# Editing a minibinder against 5-formyltetrahydrofolate cyclo-ligase

The target is 5-formyltetrahydrofolate cyclo-ligase from Lachnoclostridium.

Target sequence: MMDKYTLREKNRTQRNQMSEEESKVKSSTILDQLLRLPDFMMADDLFTFVSFGKEVDTHGLITGALLSGKRVYVPKVLDKKFMEFYQIETLEELLPGTLGILEPEPKNMGQMKEDRNQIMIVPGLAFDLMGNRIGYGGGYYDRYFIEHPNPNLKKVAIAYDFQIEKVLQTEQFDVPMHRIVTEKRQIVFD

Starting binder: EEELIKKAMKSLESFAEAILNLIKEKEENGKPISEKLKKHAYKLADKYKEEYEELKERYEKLKQ

This is the structural model for those sequences.
Amino acid sequence: MMDKYTLREKNRTQRNQMSEEESKVKSSTILDQLLRLPDFMMADDLFTFVSFGKEVDTHGLITGALLSGKRVYVPKVLDKKFMEFYQIETLEELLPGTLGILEPEPKNMGQMKEDRNQIMIVPGLAFDLMGNRIGYGGGYYDRYFIEHPNPNLKKVAIAYDFQIEKVLQTEQFDVPMHRIVTEKRQIVFD
Amino acid sequence: EEELIKKAMKSLESFAEAILNLIKEKEENGKPISEKLKKHAYKLADKYKEEYEELKERYEKLKQ
Repeated sequence: MMDKYTLREKNRTQRNQMSEEESKVKSSTILDQLLRLPDFMMADDLFTFVSFGKEVDTHGLITGALLSGKRVYVPKVLDKKFMEFYQIETLEELLPGTLGILEPEPKNMGQMKEDRNQIMIVPGLAFDLMGNRIGYGGGYYDRYFIEHPNPNLKKVAIAYDFQIEKVLQTEQFDVPMHRIVTEKRQIVFD
Repeated sequence: EEELIKKAMKSLESFAEAILNLIKEKEENGKPISEKLKKHAYKLADKYKEEYEELKERYEKLKQ
């Protein structure tokens, strides 16, 4: 079993080595699957990262969600360890923030609400066949879930298939995904 | 490779059509769309059409 640091670097390197065309092809296939998920179609609120570089592209998902009338919330880092989601009305309102990643104005903070249909699209560098996730190392998503619990939130990871491992080492407070969508498959967890 | 490219082409075409249809439906029903969102959505639809054509050209070369 590869340690977390080595696995992050392996997958980051492999992702960065994809051609622009390969990333487009894989992202479009993943997006098509996301748009057809019942949990996505039924969702009132979409919480999602805004993709950067060779991440699976979320820009089409965001624009489609906005056009269909969903409330869309995207993350902003508030300090070194906290992340909150804020509502946007268009991707063009975003400005470069922490690490040059596009971030929203901190208005209309998204809230976890058990009486709404809420879905979150979750990034990461590795996932396993049990729904565990290794992120970019800052712990922002795991901390967010602890600070904003919602047992009804649907957590859908998107990843390229090479990021899927058989098993990952998990920590006591790691929060598993409900579904992983790649260009090759979907993995559903009960 | 060839099958994944075909799937991507179909998806891109569907996304461009879906974007345009969503805009049309809102306008026909008198529902507001911000001008910034509409402008971005048209730009995205054009990007998907362009990507479709790029993949179509590559797909045709693979068949040769």

Every structure and change in binding described here is computed rather than measured.

1. The predicted outcome of F15H/L37W is a large loss in target engagement. In the reference, initially the starting design, F15 on binder helix 1 lies against target S28, L31, D32 and L35, while L37 on helix 2 meets target L66 and L67. The variant cannot be placed reliably. A more polar ring at one hydrophobic patch or a bulkier side chain at the other could be responsible.

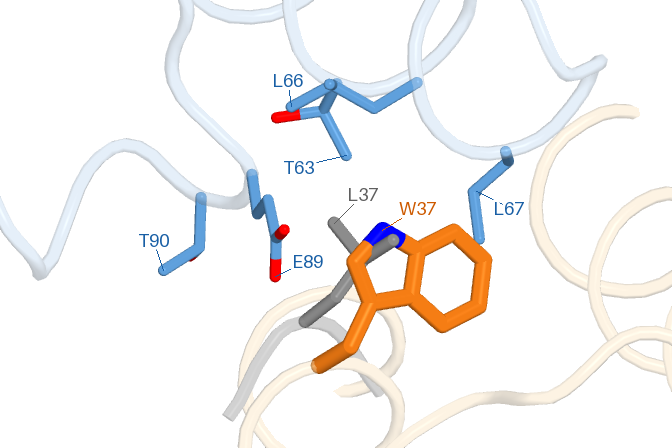
L37W laid onto the reference pose near target L66 and L67, with the old side chain gray, the new one orange and target residues blue. These views use one predicted model apiece and draw its polar contacts as dashes; some don't hold up in repeat predictions, and the text doesn't count them.

2. Versus the reference, F15I/L37K is probably a much weaker binder. I15 no longer reaches target L35, and K37 leaves target L66 and L67 for a salt bridge with E89. Binder I19 also loses target L67. Binder S11 and S14 gain hydrogen bonds, but these apparently cannot replace the hydrophobic contact.

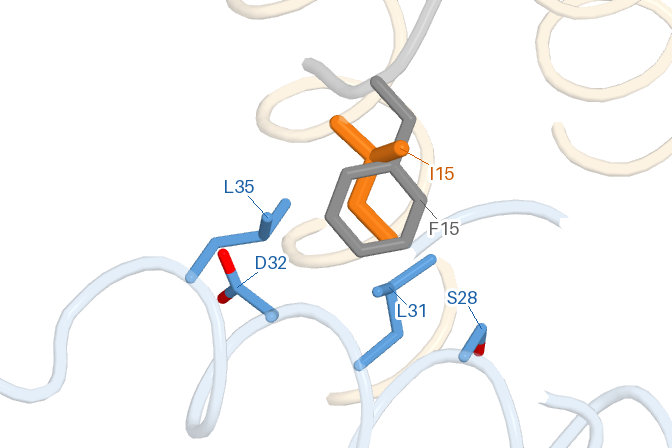
F15I beside target S28, L31, D32 and L35.

3. For S14G/L44M, the prediction is improved binding. Position 14 makes no steady contact as either residue. On helix 2, M44 keeps leucine's contact with target T63 and extends to H59. Methionine's flexible reach is a plausible explanation, though neither edit is tested alone. Both carry forward into the new reference.

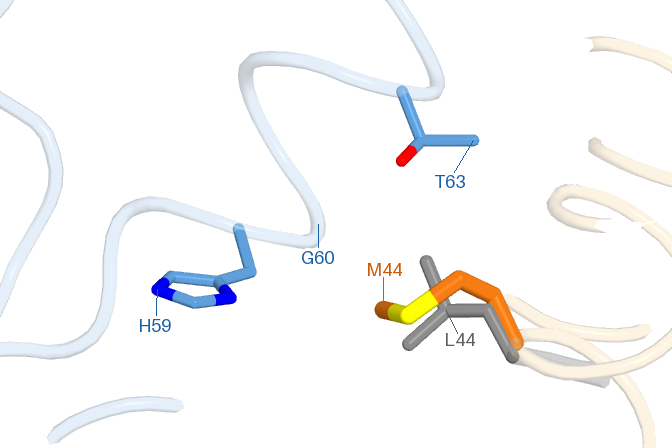
L44M beside target H59, G60 and T63.

4. The computed outcome of A8Q/L12R is a large loss. These helix 1 positions lie a turn apart, with A8 against target V25 and L12 against target S28. No dependable pose emerges, so I can only infer that long polar side chains fit poorly where the helices approach closely.

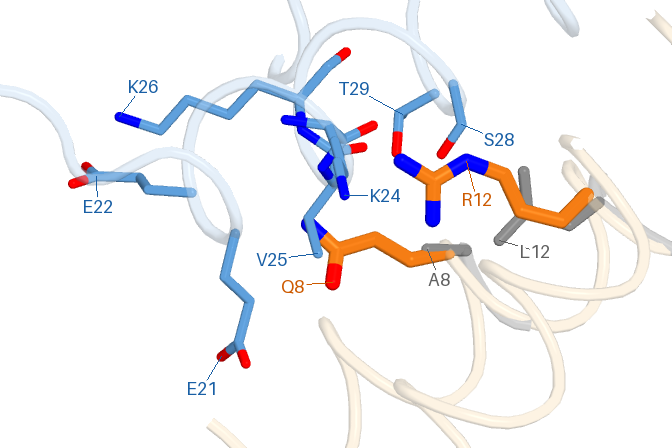
A8Q/L12R laid onto the reference pose near target K24, V25, S28 and T29.

5. Against the reference, A41S/E51N is expected to bind far more weakly. On helix 2, S41 still touches target L67, and N51 stays beside target K24 and adds a hydrogen bond to it. Binder H40 loses some contact with target T63, while binder K43 gains a salt bridge to target E92. A hydroxyl beside leucine may be costly, but the contacts do not explain so large a drop.

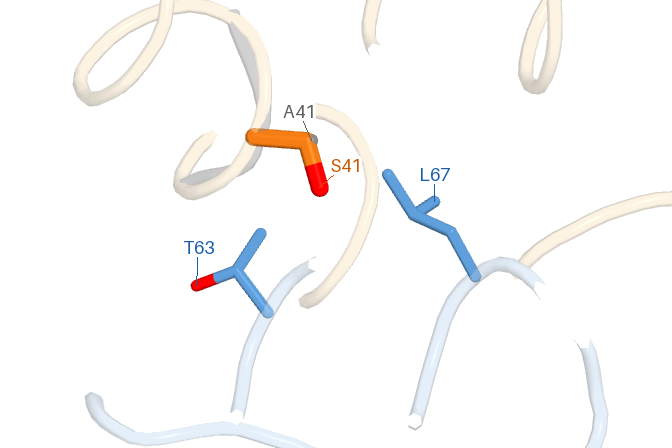
A41S beside target T63 and L67.

6. The prediction for L37M/L55M is severely impaired binding. The leucines sit toward opposite ends of helix 2, L37 against target L66 and L67, and L55 against target E21 and V25. The variant has no trustworthy pose. Both edits remain hydrophobic, so leucine's branched shape may matter at one or both sites.

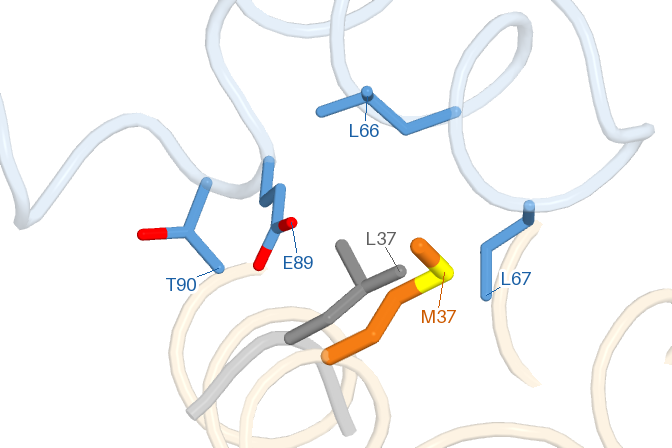
L37M near target L66, L67, E89 and T90.

7. The modelled outcome of L37R/H40F is a large loss of engagement, with the binder's placement uncertain. Arginine brings charge to the target's L66/L67 patch. Phenylalanine cannot make the hydrogen bond to target T63 that H40 forms while resting against L91 and E92. Either edit could account for the loss.

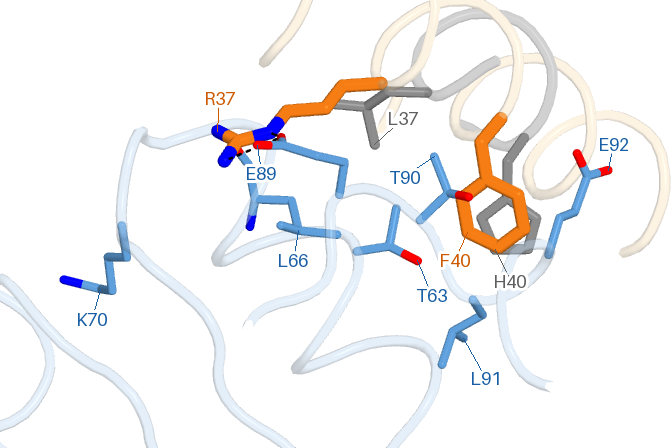
L37R/H40F near target T63, L66, T90, L91 and E92.

8. S11R/L37D is probably a far weaker binder than the reference. S11 on helix 1 adjoins target D32, so arginine might seem a natural partner, but the model settles on no reliable pose. A carboxylate facing target L66 and L67 is a likely liability, which leaves the effect of R11 itself unknown.

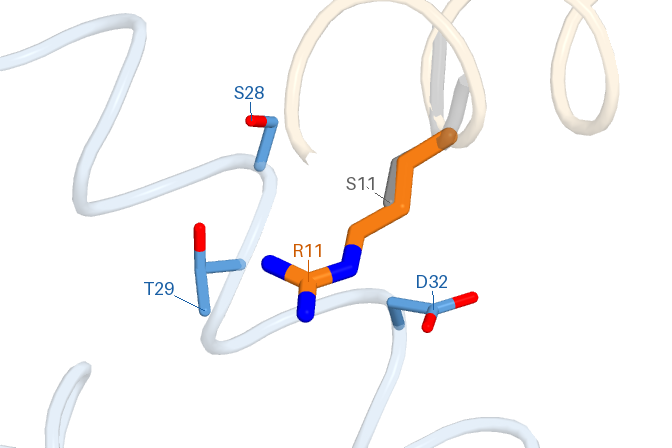
S11R laid onto the reference pose near target S28, T29 and D32.

9. For F15T, the model gives impaired binding. Threonine only grazes target L31 and L35, where the ring covered both along with S28 and D32. Binder M44 also loses target T63, and a new hydrogen bond from binder S11 to the target's S28 backbone evidently does not compensate. As a lone edit, this is the clearest evidence that position 15 needs hydrophobic bulk.

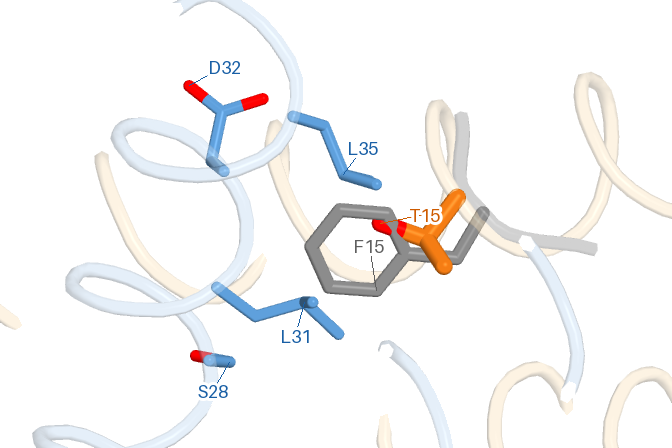
F15T beside target S28, L31, D32 and L35.

10. The predicted outcome of H40E is an improvement. The hydrogen bond to target T63 goes, but glutamate lies along the target loop at T90 and L91 and hydrogen-bonds to the backbone of L91 and E92. Binder M44 also gains target G60. A carboxylate is a good acceptor for backbone NH groups at the start of a helix, which seems to outweigh the like charge of target E92. E40 joins the reference.

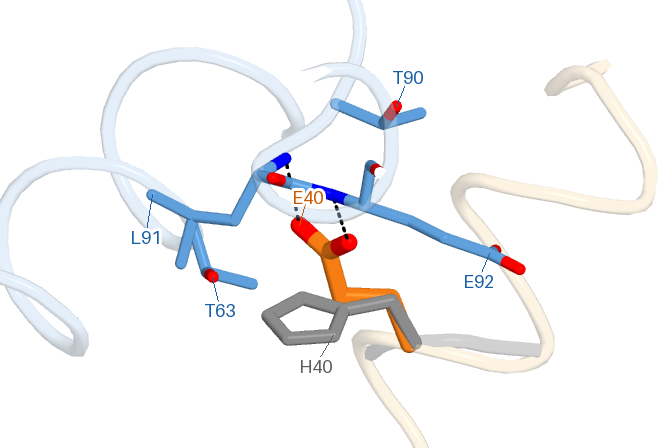
H40E beside target T63, T90, L91 and E92.

11. Versus the reference, L12A/A18M is probably the stronger binder. A12 gives up leucine's contact with target S28, while M18 reaches target L35 from a position that had no steady contact. Helix 1 appears to resettle: F15 trades target S28 and D32 for G60, S11 meets target S28, and L4 gains target E183. Binder E51 loses target K24. Better coverage of L35, relief of crowding at position 12, or both could explain the gain. The pair enters the reference.

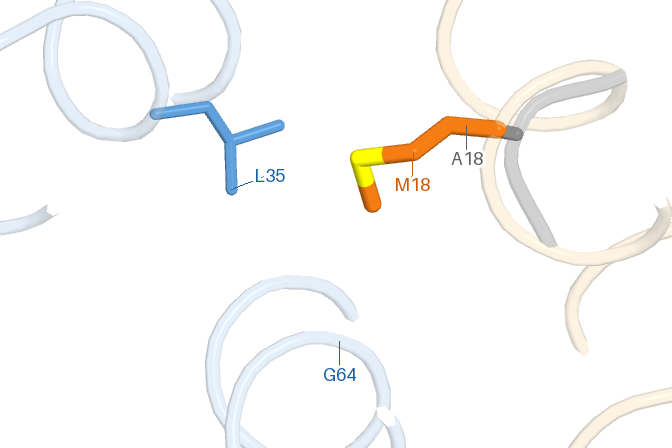
A18M beside target L35 and G64.

12. The model gives greatly impaired binding for F15N/Y48V. N15 keeps target L31, touches D32 and hydrogen-bonds to the S28 backbone, but loses L35 and G60. On helix 2, V48 falls short of target L31, which tyrosine reached. Binder L4 also loses target T29 and E183. Removing both rings probably leaves the L31 patch poorly covered, despite the new hydrogen bonds.

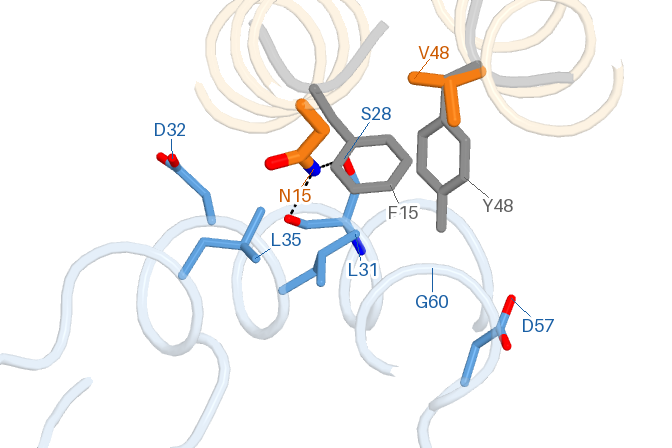
F15N/Y48V near target S28, L31, D32, L35 and G60.

13. The computed outcome of K7T/K26T is a large loss. Position 7 only brushes target T29 as either residue. Near the end of helix 1, T26 keeps the hydrogen bond to the target's L67 backbone but loses the packing that lysine provided against that residue. Threonine is also a poorer helix former, though the modest contact changes do not fully explain the result.

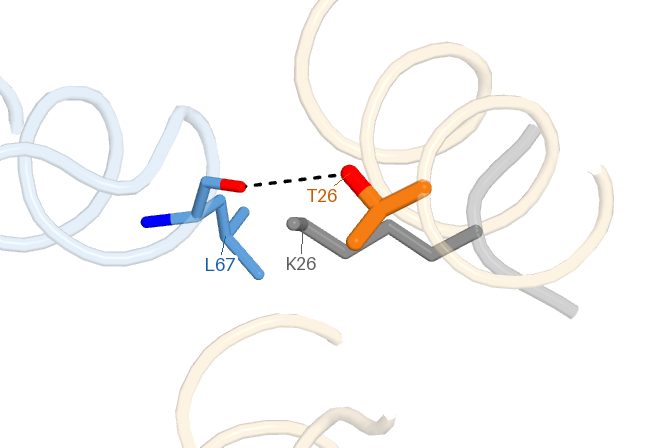
K26T beside target L67.

14. Compared with the reference, I5K/A8L is expected to bind much more weakly. K5 loses isoleucine's slight contact with target V25. L8 still meets V25, but binder L4 comes away from target V25, T29 and E183. The larger residue at position 8 may prop the start of helix 1 off the surface, consistent with round 4, though neither round isolates it.

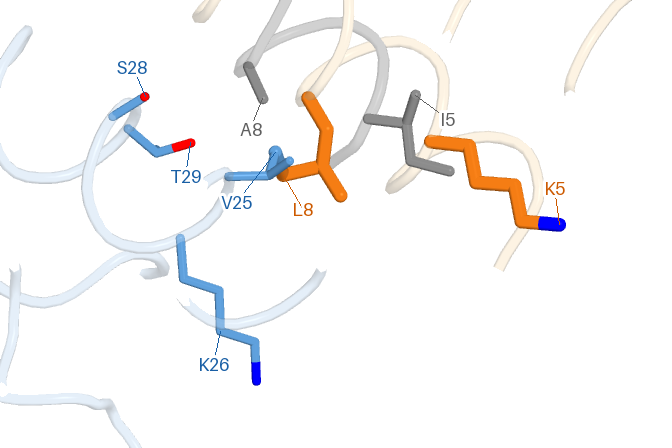
I5K/A8L near target V25, K26, S28 and T29.

15. For K36R/L55R, predicted binding is essentially unaltered. Both helix 2 residues had only marginal contacts, K36 with target T90 and L55 with target V25. R36 forms a salt bridge to target E92, while R55 rests against V25 and hydrogen-bonds to target S28 and the K24 backbone. Binder E51 loses its own bond to S28. That trade, and the cost of desolvating and ordering arginines, may cancel the gains. The reference stands.

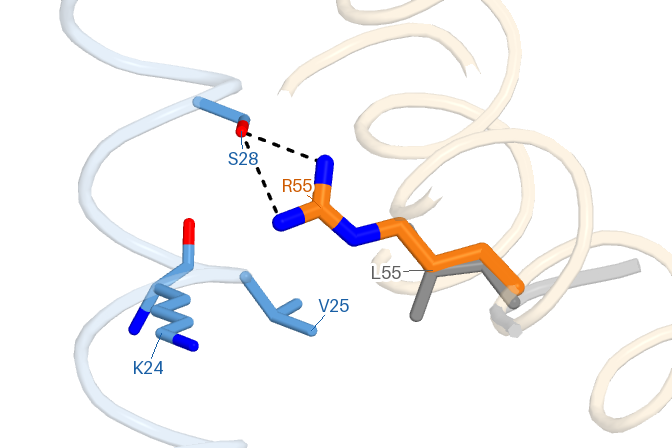
L55R beside target K24, V25 and S28.

The best design is the round 11 reference, which carries L12A/S14G/A18M/H40E/L44M and is predicted, with a confidently modelled interface, to bind far better than the start.

Final binder: EEELIKKAMKSAEGFAEMILNLIKEKEENGKPISEKLKKEAYKMADKYKEEYEELKERYEKLKQ

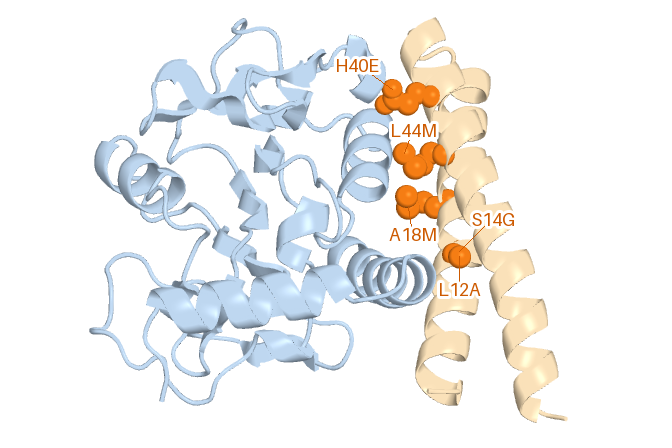
The final complex, with the target pale blue, the binder pale orange and side chains that differ from the start as orange spheres.

The predictions favor hydrophobic coverage of two target patches. At L31/L35, they favor a large aromatic at binder position 15, supported by M18 and Y48. At L66/L67, they favor leucine at binder position 37, with I19, L22, I23, A41 and the long K26 side chain gathered around target L67. Every replacement of L37 fares much worse, though always alongside another edit.

Between the patches, the favored design uses a flexible methionine at position 44 to span target H59, G60 and T63. At position 40, an acceptor for the target's L91/E92 backbone is the one gain traced to a single edit. Small residues at positions 8 and 12 appear to let helix 1 lie close, with L4 against target V25 and T29. Binder K47 and R58 add salt bridges to target D57 and E21.

The predictions argue against shrinking position 15, enlarging position 8, or placing polar groups on the hydrophobic patches. Extra hydrogen bonds and salt bridges do not rescue the variants that give up that packing.